Substitutions in a minibinder against a TetR family regulator

An aspartate lies at the edge of a largely hydrophobic, helical patch on the target, a TetR family transcriptional regulator from Pseudonocardiaceae. An 80-residue minibinder is modelled against this patch. Every reported effect on binding, like every structure, comes from computation and not from experiment.

Target sequence: MIHDMGGKYHHGDLRAELVRVSLDLIAEQGLGAFSVAEVARRAKVSPGAPYRHFPDKESLLAAIAAKVACQLADRVHDAIEAESEPVAALAAAAGAYTKYLIERRAGMNIIYSDGLQGPEHAALHEQTRRLTDQFVMLCLTIADRPEDGLELMEQLFTQAHGYGTFYLDGVFTKQGYSTEVVVRKSVEAARAAIEGRTKM

Starting binder: GLTEEEKEETLELFKEMFVLLAENYGLSLNDPDDVEYLFGLIRRWVEMMAGEMTEEEYEQQIEILEDFREAVIEAVEAAQ

The predicted pose of the binder on its target:
């Protein structure tokens, strides 16, 4: 509940603030720089305050991963809705993944982090399913056989992630590619992969 | 309407999808909630493919899927 929005600081939603700060920290410095102490410092709360909402680092990471999956699912949804043709929609979805990964330094690397695979992380798994269902449905619609559709999905995630991580790792530095160019290359590669599997 | 051969092929396809989707999602076939989720995915796929078939064929596919779902749920419950 919003308590007082009239320009005064309030403490009503520290949990959401911690997640937002964590996402910003990861986008700026990568997952390797993430710590609960740094999140607390950036949120301008005491070092112990996050533990009132997140009993340990893993619980905070799970909330971050759920938010990443949620944001990705929303971006993928918008990319798909912008296209009227299934192949173009699926390729655009792959591009949306690449773009998000570059902008936020977050994707499958966070969603599938060690320690987050257990059933106790229901909120994360709900959002992960919402993200992957969109790819699954398009892949199954496009492919002749279900097995081929699921292999296509794996290939598309691998390619889209690869383009994003190569950009972040500086592999494309000498070429001078912008984010927009790399995303376009990811979309083009996705379309080529899709067309290669639908010629049967 | 679907021929008897086409009905058999449809059921075989649904069985293949069921197993492949369970593996892809890491879902347990001993958990009724997971089983219902998988059948929800297959139903949504049939709905997406509805433009590829007559209304009668669509209804026949949904009937086959529902019969399959009932059989699987019954088997899971019997094993509990």
């Amino acid at each position: 509940m919003i308590h007082d929005m009239g320009g005064k600081y309030h403490h009503g939603d520290l949990r959401a603030e911690l997640v937002r700060v964590s996402l910003d920290l990861i986008a700026e410095q990568g997952l390797g720089a993430f710590s609960v102490a740094e999140v607390a410092r950036r949120a301008k709360v005491s070092p112990g305050a996050p533990y009132r909402h997140f009993p340990d680092k893993e619980s905070l990471l799970a909330a971050i991963a759920a938010k990443v999956a949620c944001q990705l699912a929303d971006r993928v949804h918008d990319a798909i809705e912008a296209e009227s043709e299934p192949v173009a929609a699926l390729a655009a979805a792959a591009g949306a993944y690449t773009k998000y990964l570059i902008e936020r330094r977050a994707g499958m690397n966070i969603i599938y982090s060690d320690g987050l695979q257990g059933p106790e992380h229901a909120a994360l798994h709900e959002q992960t399913r919402r993200l992957t269902d969109q790819f699954v449905m398009l892949c199954l619609t496009i492919a002749d056989r279900p097995e081929d559709g699921l292999e296509l999905m794996e290939q598309l995630f691998t390619q889209a992630h690869g383009y994003g991580t190569f950009y972040l790792d500086g592999v494309f530095t000498k070429q001078g590619y912008s984010t927009e160019v790399v995303v376009r290359k990811s979309v083009e590669a996705a379309r080529a992969a899709i067309e290669g599997r639908t010629k049967m | 309407g679907l021929t008897e051969e086409e009905k058999e092929e449809t059921l075989e396809l649904f069985k293949e999808m069921f197993v492949l989707l369970a593996e892809n999602y890491g879902l347990s076939l001993n958990d009724p909630d997971d089983v219902e989720y998988l059948f929800g995915l297959i139903r949504r796929w049939v709905e997406m493919m509805a433009g590829e078939m007559t209304e009668e064929e669509y209804e026949q596919q949904i009937e086959i899927l529902e019969d399959f779902r009932e059989a699987v749920i019954e088997a899971v419950e019997a094993a509990q």

The aspartate is target D133, and the patch includes V136, M137, L140, P146 and L150. Binder helices 1 and 2 face it. Each round alters the template, meaning the best design so far, and is compared with it. Substitutions are always in the binder.

Round 1 combines L21I in helix 1 with W45D in helix 2. L21 rests against target L140 and L150, while W45 covers L140 and hydrogen-bonds to its backbone. Predicted affinity decreases, and the template stays. No reliable pose emerges. Replacing a large ring with a carboxylate beside a leucine is plausibly costly, though L21I may contribute.

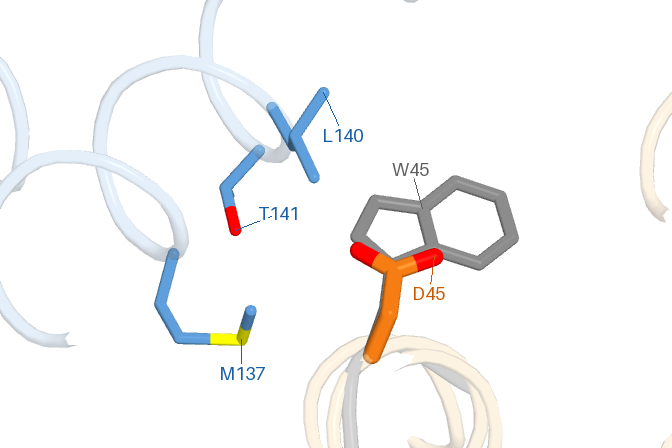
W45D laid onto the earlier pose near target M137, L140 and T141, with the old side chain gray, the new one orange and target residues blue. Here and below, any dashes link polar atoms that lie close in one sampled model; the text follows the consensus of the predictions, so the two can differ.

Round 2 tests L21F, at the same leucine, with L41M in helix 2, where L41 meets target D133 and M137. The variant scores below the template and is dropped. Its placement is uncertain. Both side chains remain hydrophobic, so shape may matter as much as greasiness.

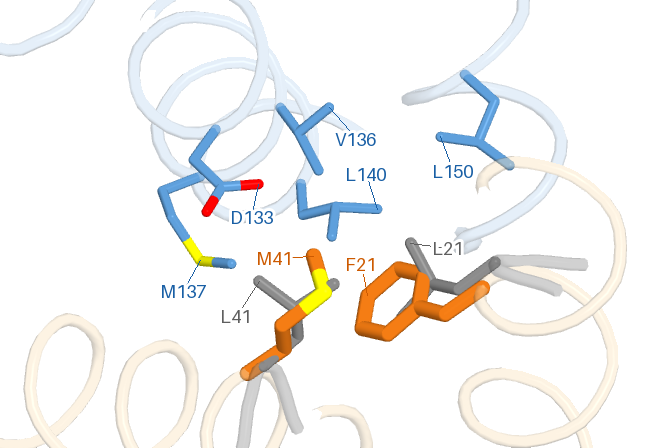
L21F and L41M with target D133, V136, M137, L140 and L150.

Round 3 introduces N30Q, at a loop residue with no lasting target contact, and R44Q, at a helix 2 arginine lying against target M137. Predicted affinity increases sharply, and this design becomes the template. Q30 remains clear of the target and Q44 only grazes M137, so the contacts do not explain the gain.

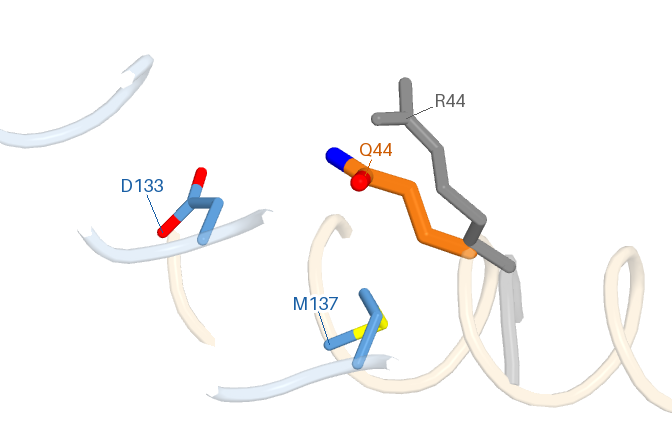
R44Q beside target D133 and M137.

Round 4 pairs Y25F with Q44L. Y25, in helix 1, hydrogen-bonds to target D133 and leans on V136; Q44 brushes M137. By the model, the variant is much less likely to bind, and it is discarded. It has no dependable pose. Phenylalanine lacks the hydroxyl that engages D133, a likely cost that cannot be separated from Q44L.

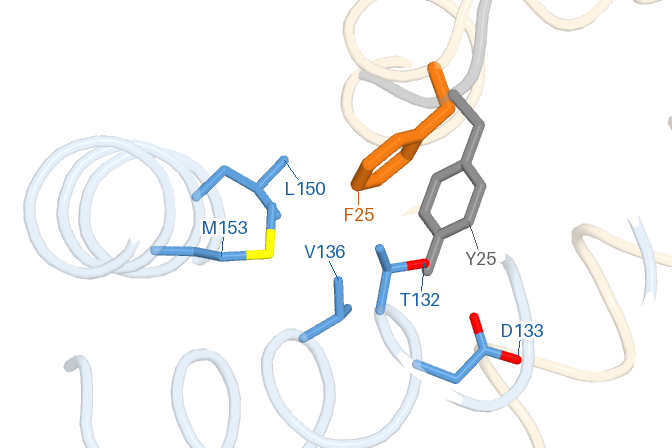
Y25F laid onto the earlier pose, near target D133 and V136.

In round 5, helix 1 receives E16D and L21H. E16 forms a salt bridge with target R145 and touches P146, and L21 contacts L140. A large decrease in predicted affinity leaves the template in place. The model cannot settle on a pose. Aspartate has a shorter reach, and polar histidine probably suits L140 poorly.

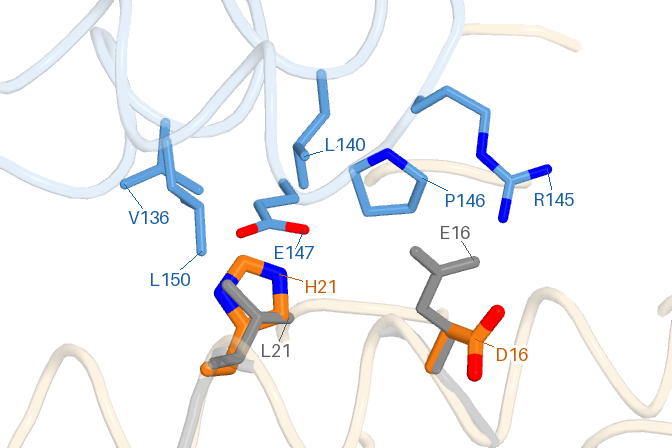
E16D and L21H laid onto the earlier pose, near target L140, R145 and P146.

Round 6 makes L13F in helix 1 and L41H, M48F and M49L in helix 2. L13 sits on target P146, L41 on D133 and M137, M48 on M137, and M49 on T141. The design scores far below the template and is set aside. No trustworthy complex results. Three new rings may crowd the interface, but no single substitution can be blamed.

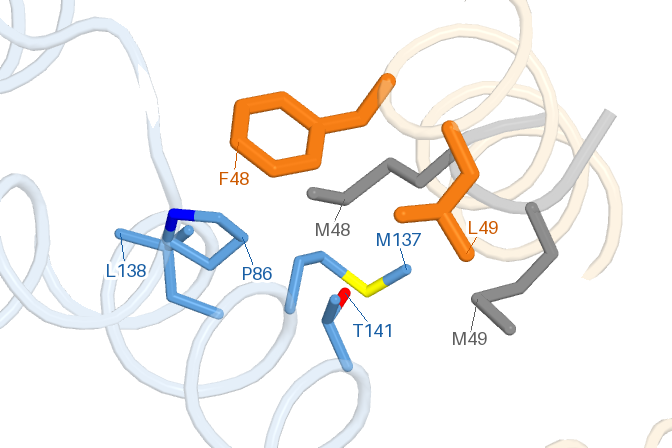
M48F and M49L near target M137, L138 and T141.

Round 7 combines L21V with Y37E. L21 touches target L140, while Y37, in helix 2, lies along R129 and hydrogen-bonds to D133. Predicted affinity decreases steeply, so neither is kept. The binder's position is unresolved. Valine has less reach than leucine, and glutamate would put a negative charge near D133, which may repel it.

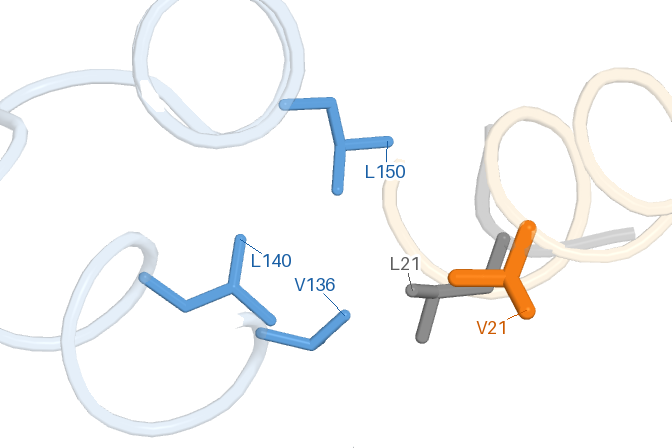
L21V laid onto the earlier pose, near target V136, L140 and L150.

Round 8 tries E16R and M49E. E16 contacts target R145 and P146, and M49 rests on T141. Predicted affinity is essentially unchanged, and the template stands. R16 forms a salt bridge with target E147, while E49 hardly reaches T141. With opposite charges close together on the target, position 16 apparently finds a partner with either sign.

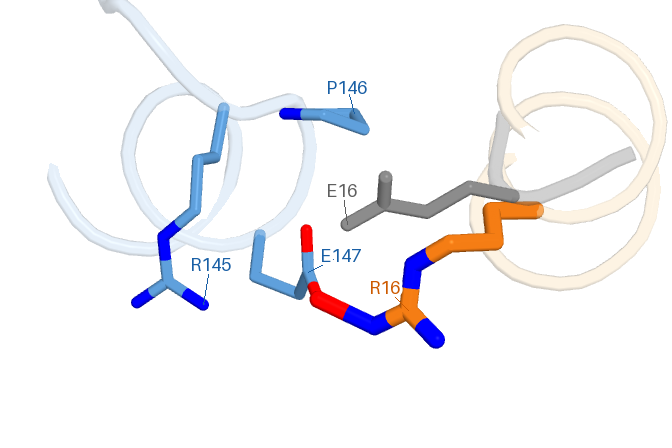
E16R with target R145, P146 and E147.

Round 9 again replaces E16, the partner of target R145, with E16R, now alongside E52K at a loop residue lacking stable target contact. This variant scores above the template and replaces it. R16 pairs with E147, despite the nearby positive charge of R145, and K52 skims T141. The difference from round 8 could reflect K52, the retained M49, or both.

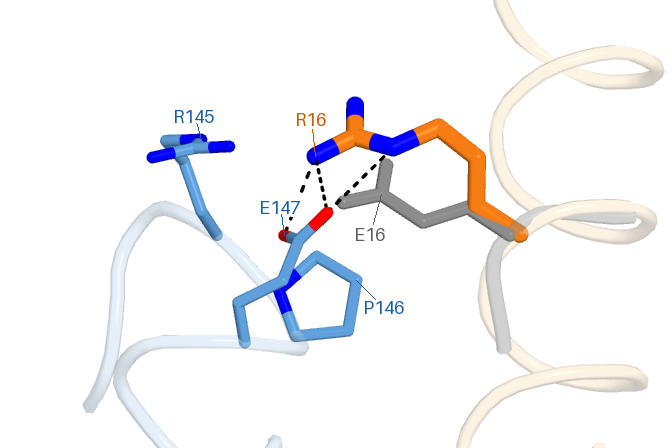
E16R beside target R145, P146 and E147.

Round 10 makes L41R and W45Y. L41 contacts target D133 and M137, and W45 covers L140 and bonds to its backbone. The variant scores level with the template and is not adopted. R41 forms a salt bridge with D133, and Y45 lies on L140 and T141 without the backbone bond. Binder L20 and M48 gain contacts, but Y25 loses packing against D133 and V136, so gains and losses may cancel.

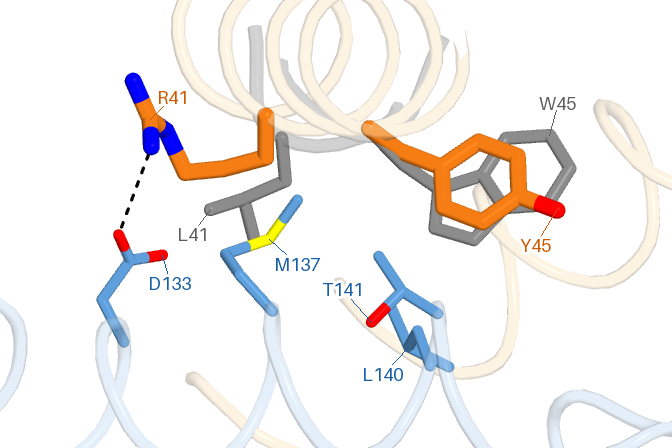
W45Y and L41R with target D133, M137, L140 and T141.

Round 11 alters helix 1 with M17A and L20I. Both original residues touch target P146, and L20 also meets E147. The model rates binding as far less likely, and the pair is rejected. A17 still touches P146, and I20 keeps both neighbours and adds L150, so the contacts alone do not account for this. Lost bulk at 17 or β-branching within the helix at 20 could be responsible.

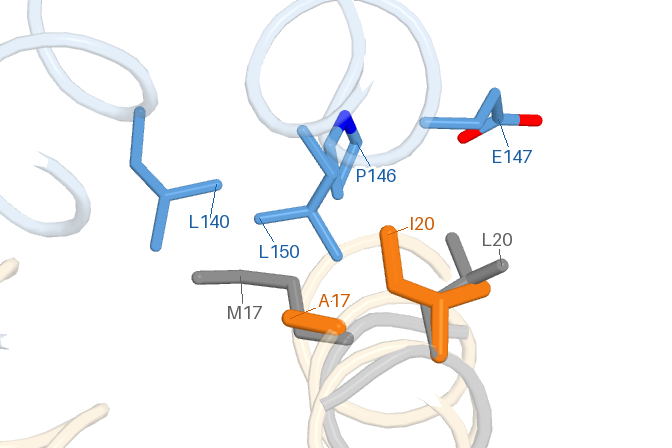
L20I and M17A near target L140, P146, E147 and L150.

Round 12 introduces L20N, Y25G, L27I and Y37F. L20 contacts target P146 and E147, and loop residue L27 grazes R129. Both tyrosines touch R129 and hydrogen-bond to D133, with Y25 also on V136. Predicted affinity decreases greatly, and the template is retained. No credible pose remains. Removing both hydroxyls probably deprives D133 of its partners, and glycine may also loosen helix 1.

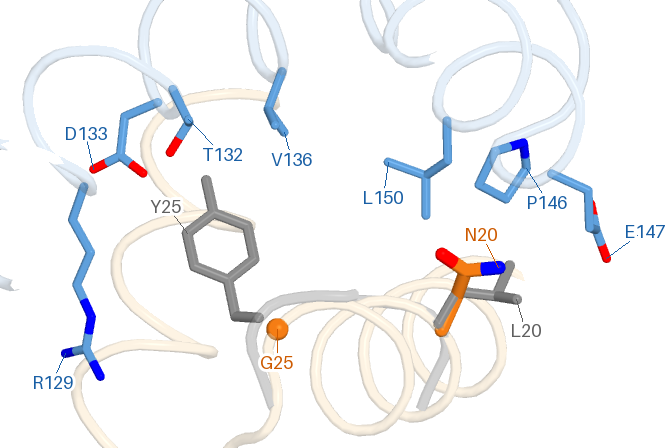
Y25G and L20N laid onto the earlier pose, near target D133, V136, P146 and E147.

Round 13 tests L13I and L41I, at leucines lying against target P146 and against D133 and M137, respectively. The result scores well below the template and goes no further. I13 only brushes P146, I41 makes glancing contact with D133, V136 and M137, and binder Y25 loses packing on D133. Isoleucine branches nearer the backbone and seems to fill these positions less well.

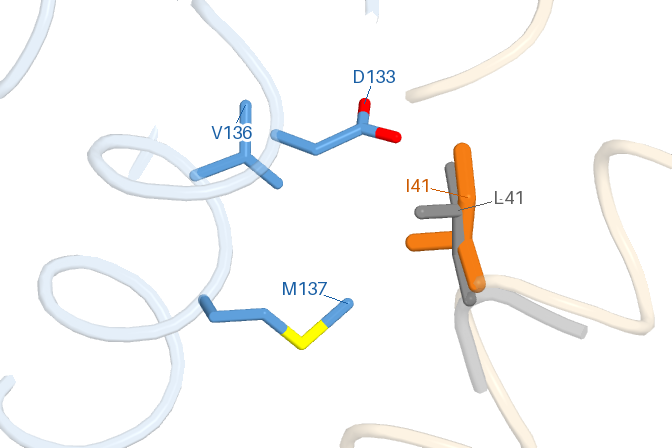
L41I with target D133, V136 and M137.

Round 14 combines the reversion R16E with W45Y. R16 pairs with target E147 and lies near R145; W45 contacts L140 and its backbone. Predicted affinity holds about steady, and the template remains. E16 touches P146 but sits near the like charge of E147, and Y45 keeps the packing on L140. Unless the two effects offset, neither the salt bridge nor the backbone hydrogen bond appears essential.

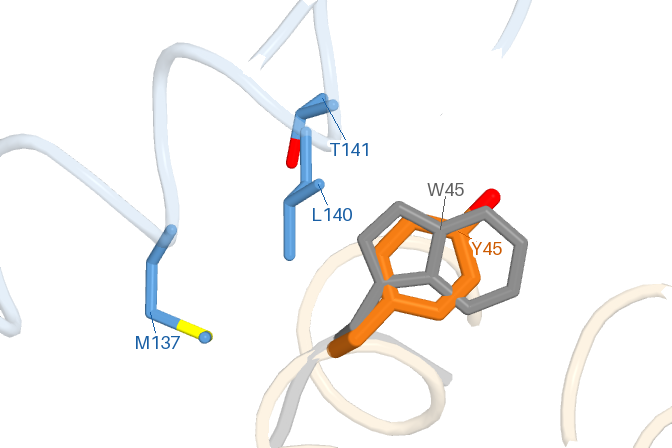
W45Y near target M137, L140 and T141.

Round 15 joins L41R and W45Y with N24Q and F39I. L41 meets target D133 and M137, W45 meets L140, N24 in helix 1 touches L150, and F39 in helix 2 has no persistent target contact. Predicted affinity increases, making this the new template. R41 forms a salt bridge with D133, while binder Y37 gives up its hydrogen bond there. Y45 spans L140 and T141, Q24 grazes V136 and M153, and I39 stays off the target. Binder L20, L27 and M48 gain contacts with L150, R129 and L138, respectively. Since L41R and W45Y together are neutral in round 10, the gain seems to need N24Q, F39I or both, perhaps through subtle repacking.

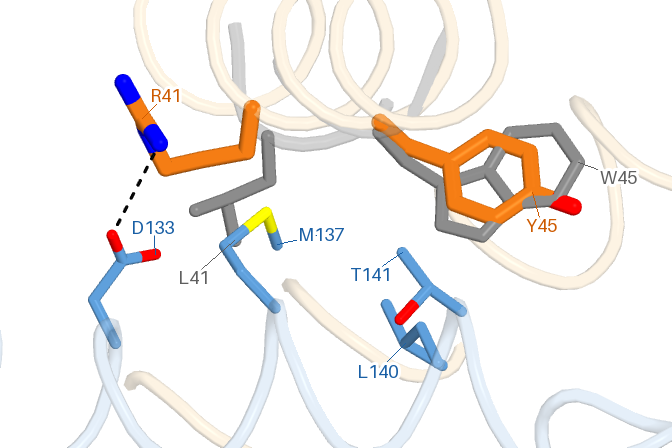
W45Y and L41R beside target D133, M137, L140 and T141.

The round 15 design is the best overall. It carries E16R, N24Q, N30Q, F39I, L41R, R44Q, W45Y and E52K, scores far above the start, and has a confidently modelled interface.

Final binder: GLTEEEKEETLELFKRMFVLLAEQYGLSLQDPDDVEYLIGRIRQYVEMMAGKMTEEEYEQQIEILEDFREAVIEAVEAAQ

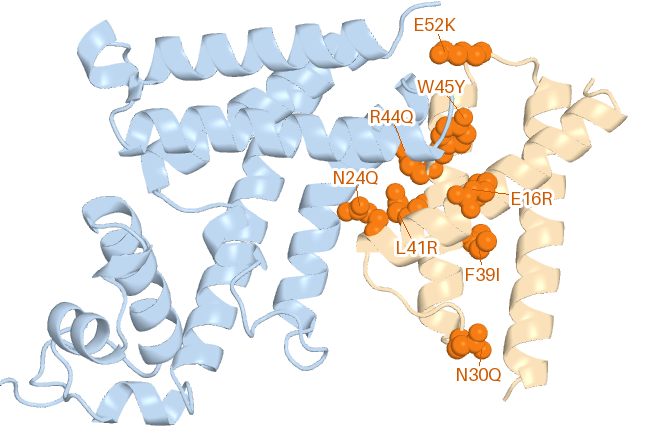
The final complex, with the target pale blue, the binder pale orange and side chains that differ from the start as orange spheres.

The predictions favor hydrogen-bond donors around target D133, supplied by binder Y25 and R41, with Y37 and L27 against target R129. They favor an aromatic ring at binder position 45 over target L140, and methionines at 48 and 49 along target M137, L138 and T141, with glutamine nearby at 44. Around target P146, they favor the nonpolar binder residues L13, M17 and L20, while position 16 accepts arginine or glutamate.

Leucine is the safest choice at binder position 21, since every variant replacing it scores lower. The predictions also argue against acids at 37 or 45, loss of the Y25 hydroxyl, and β-branched replacements for the interface leucines. All substitutions are tested in combination, so these preferences remain inferences.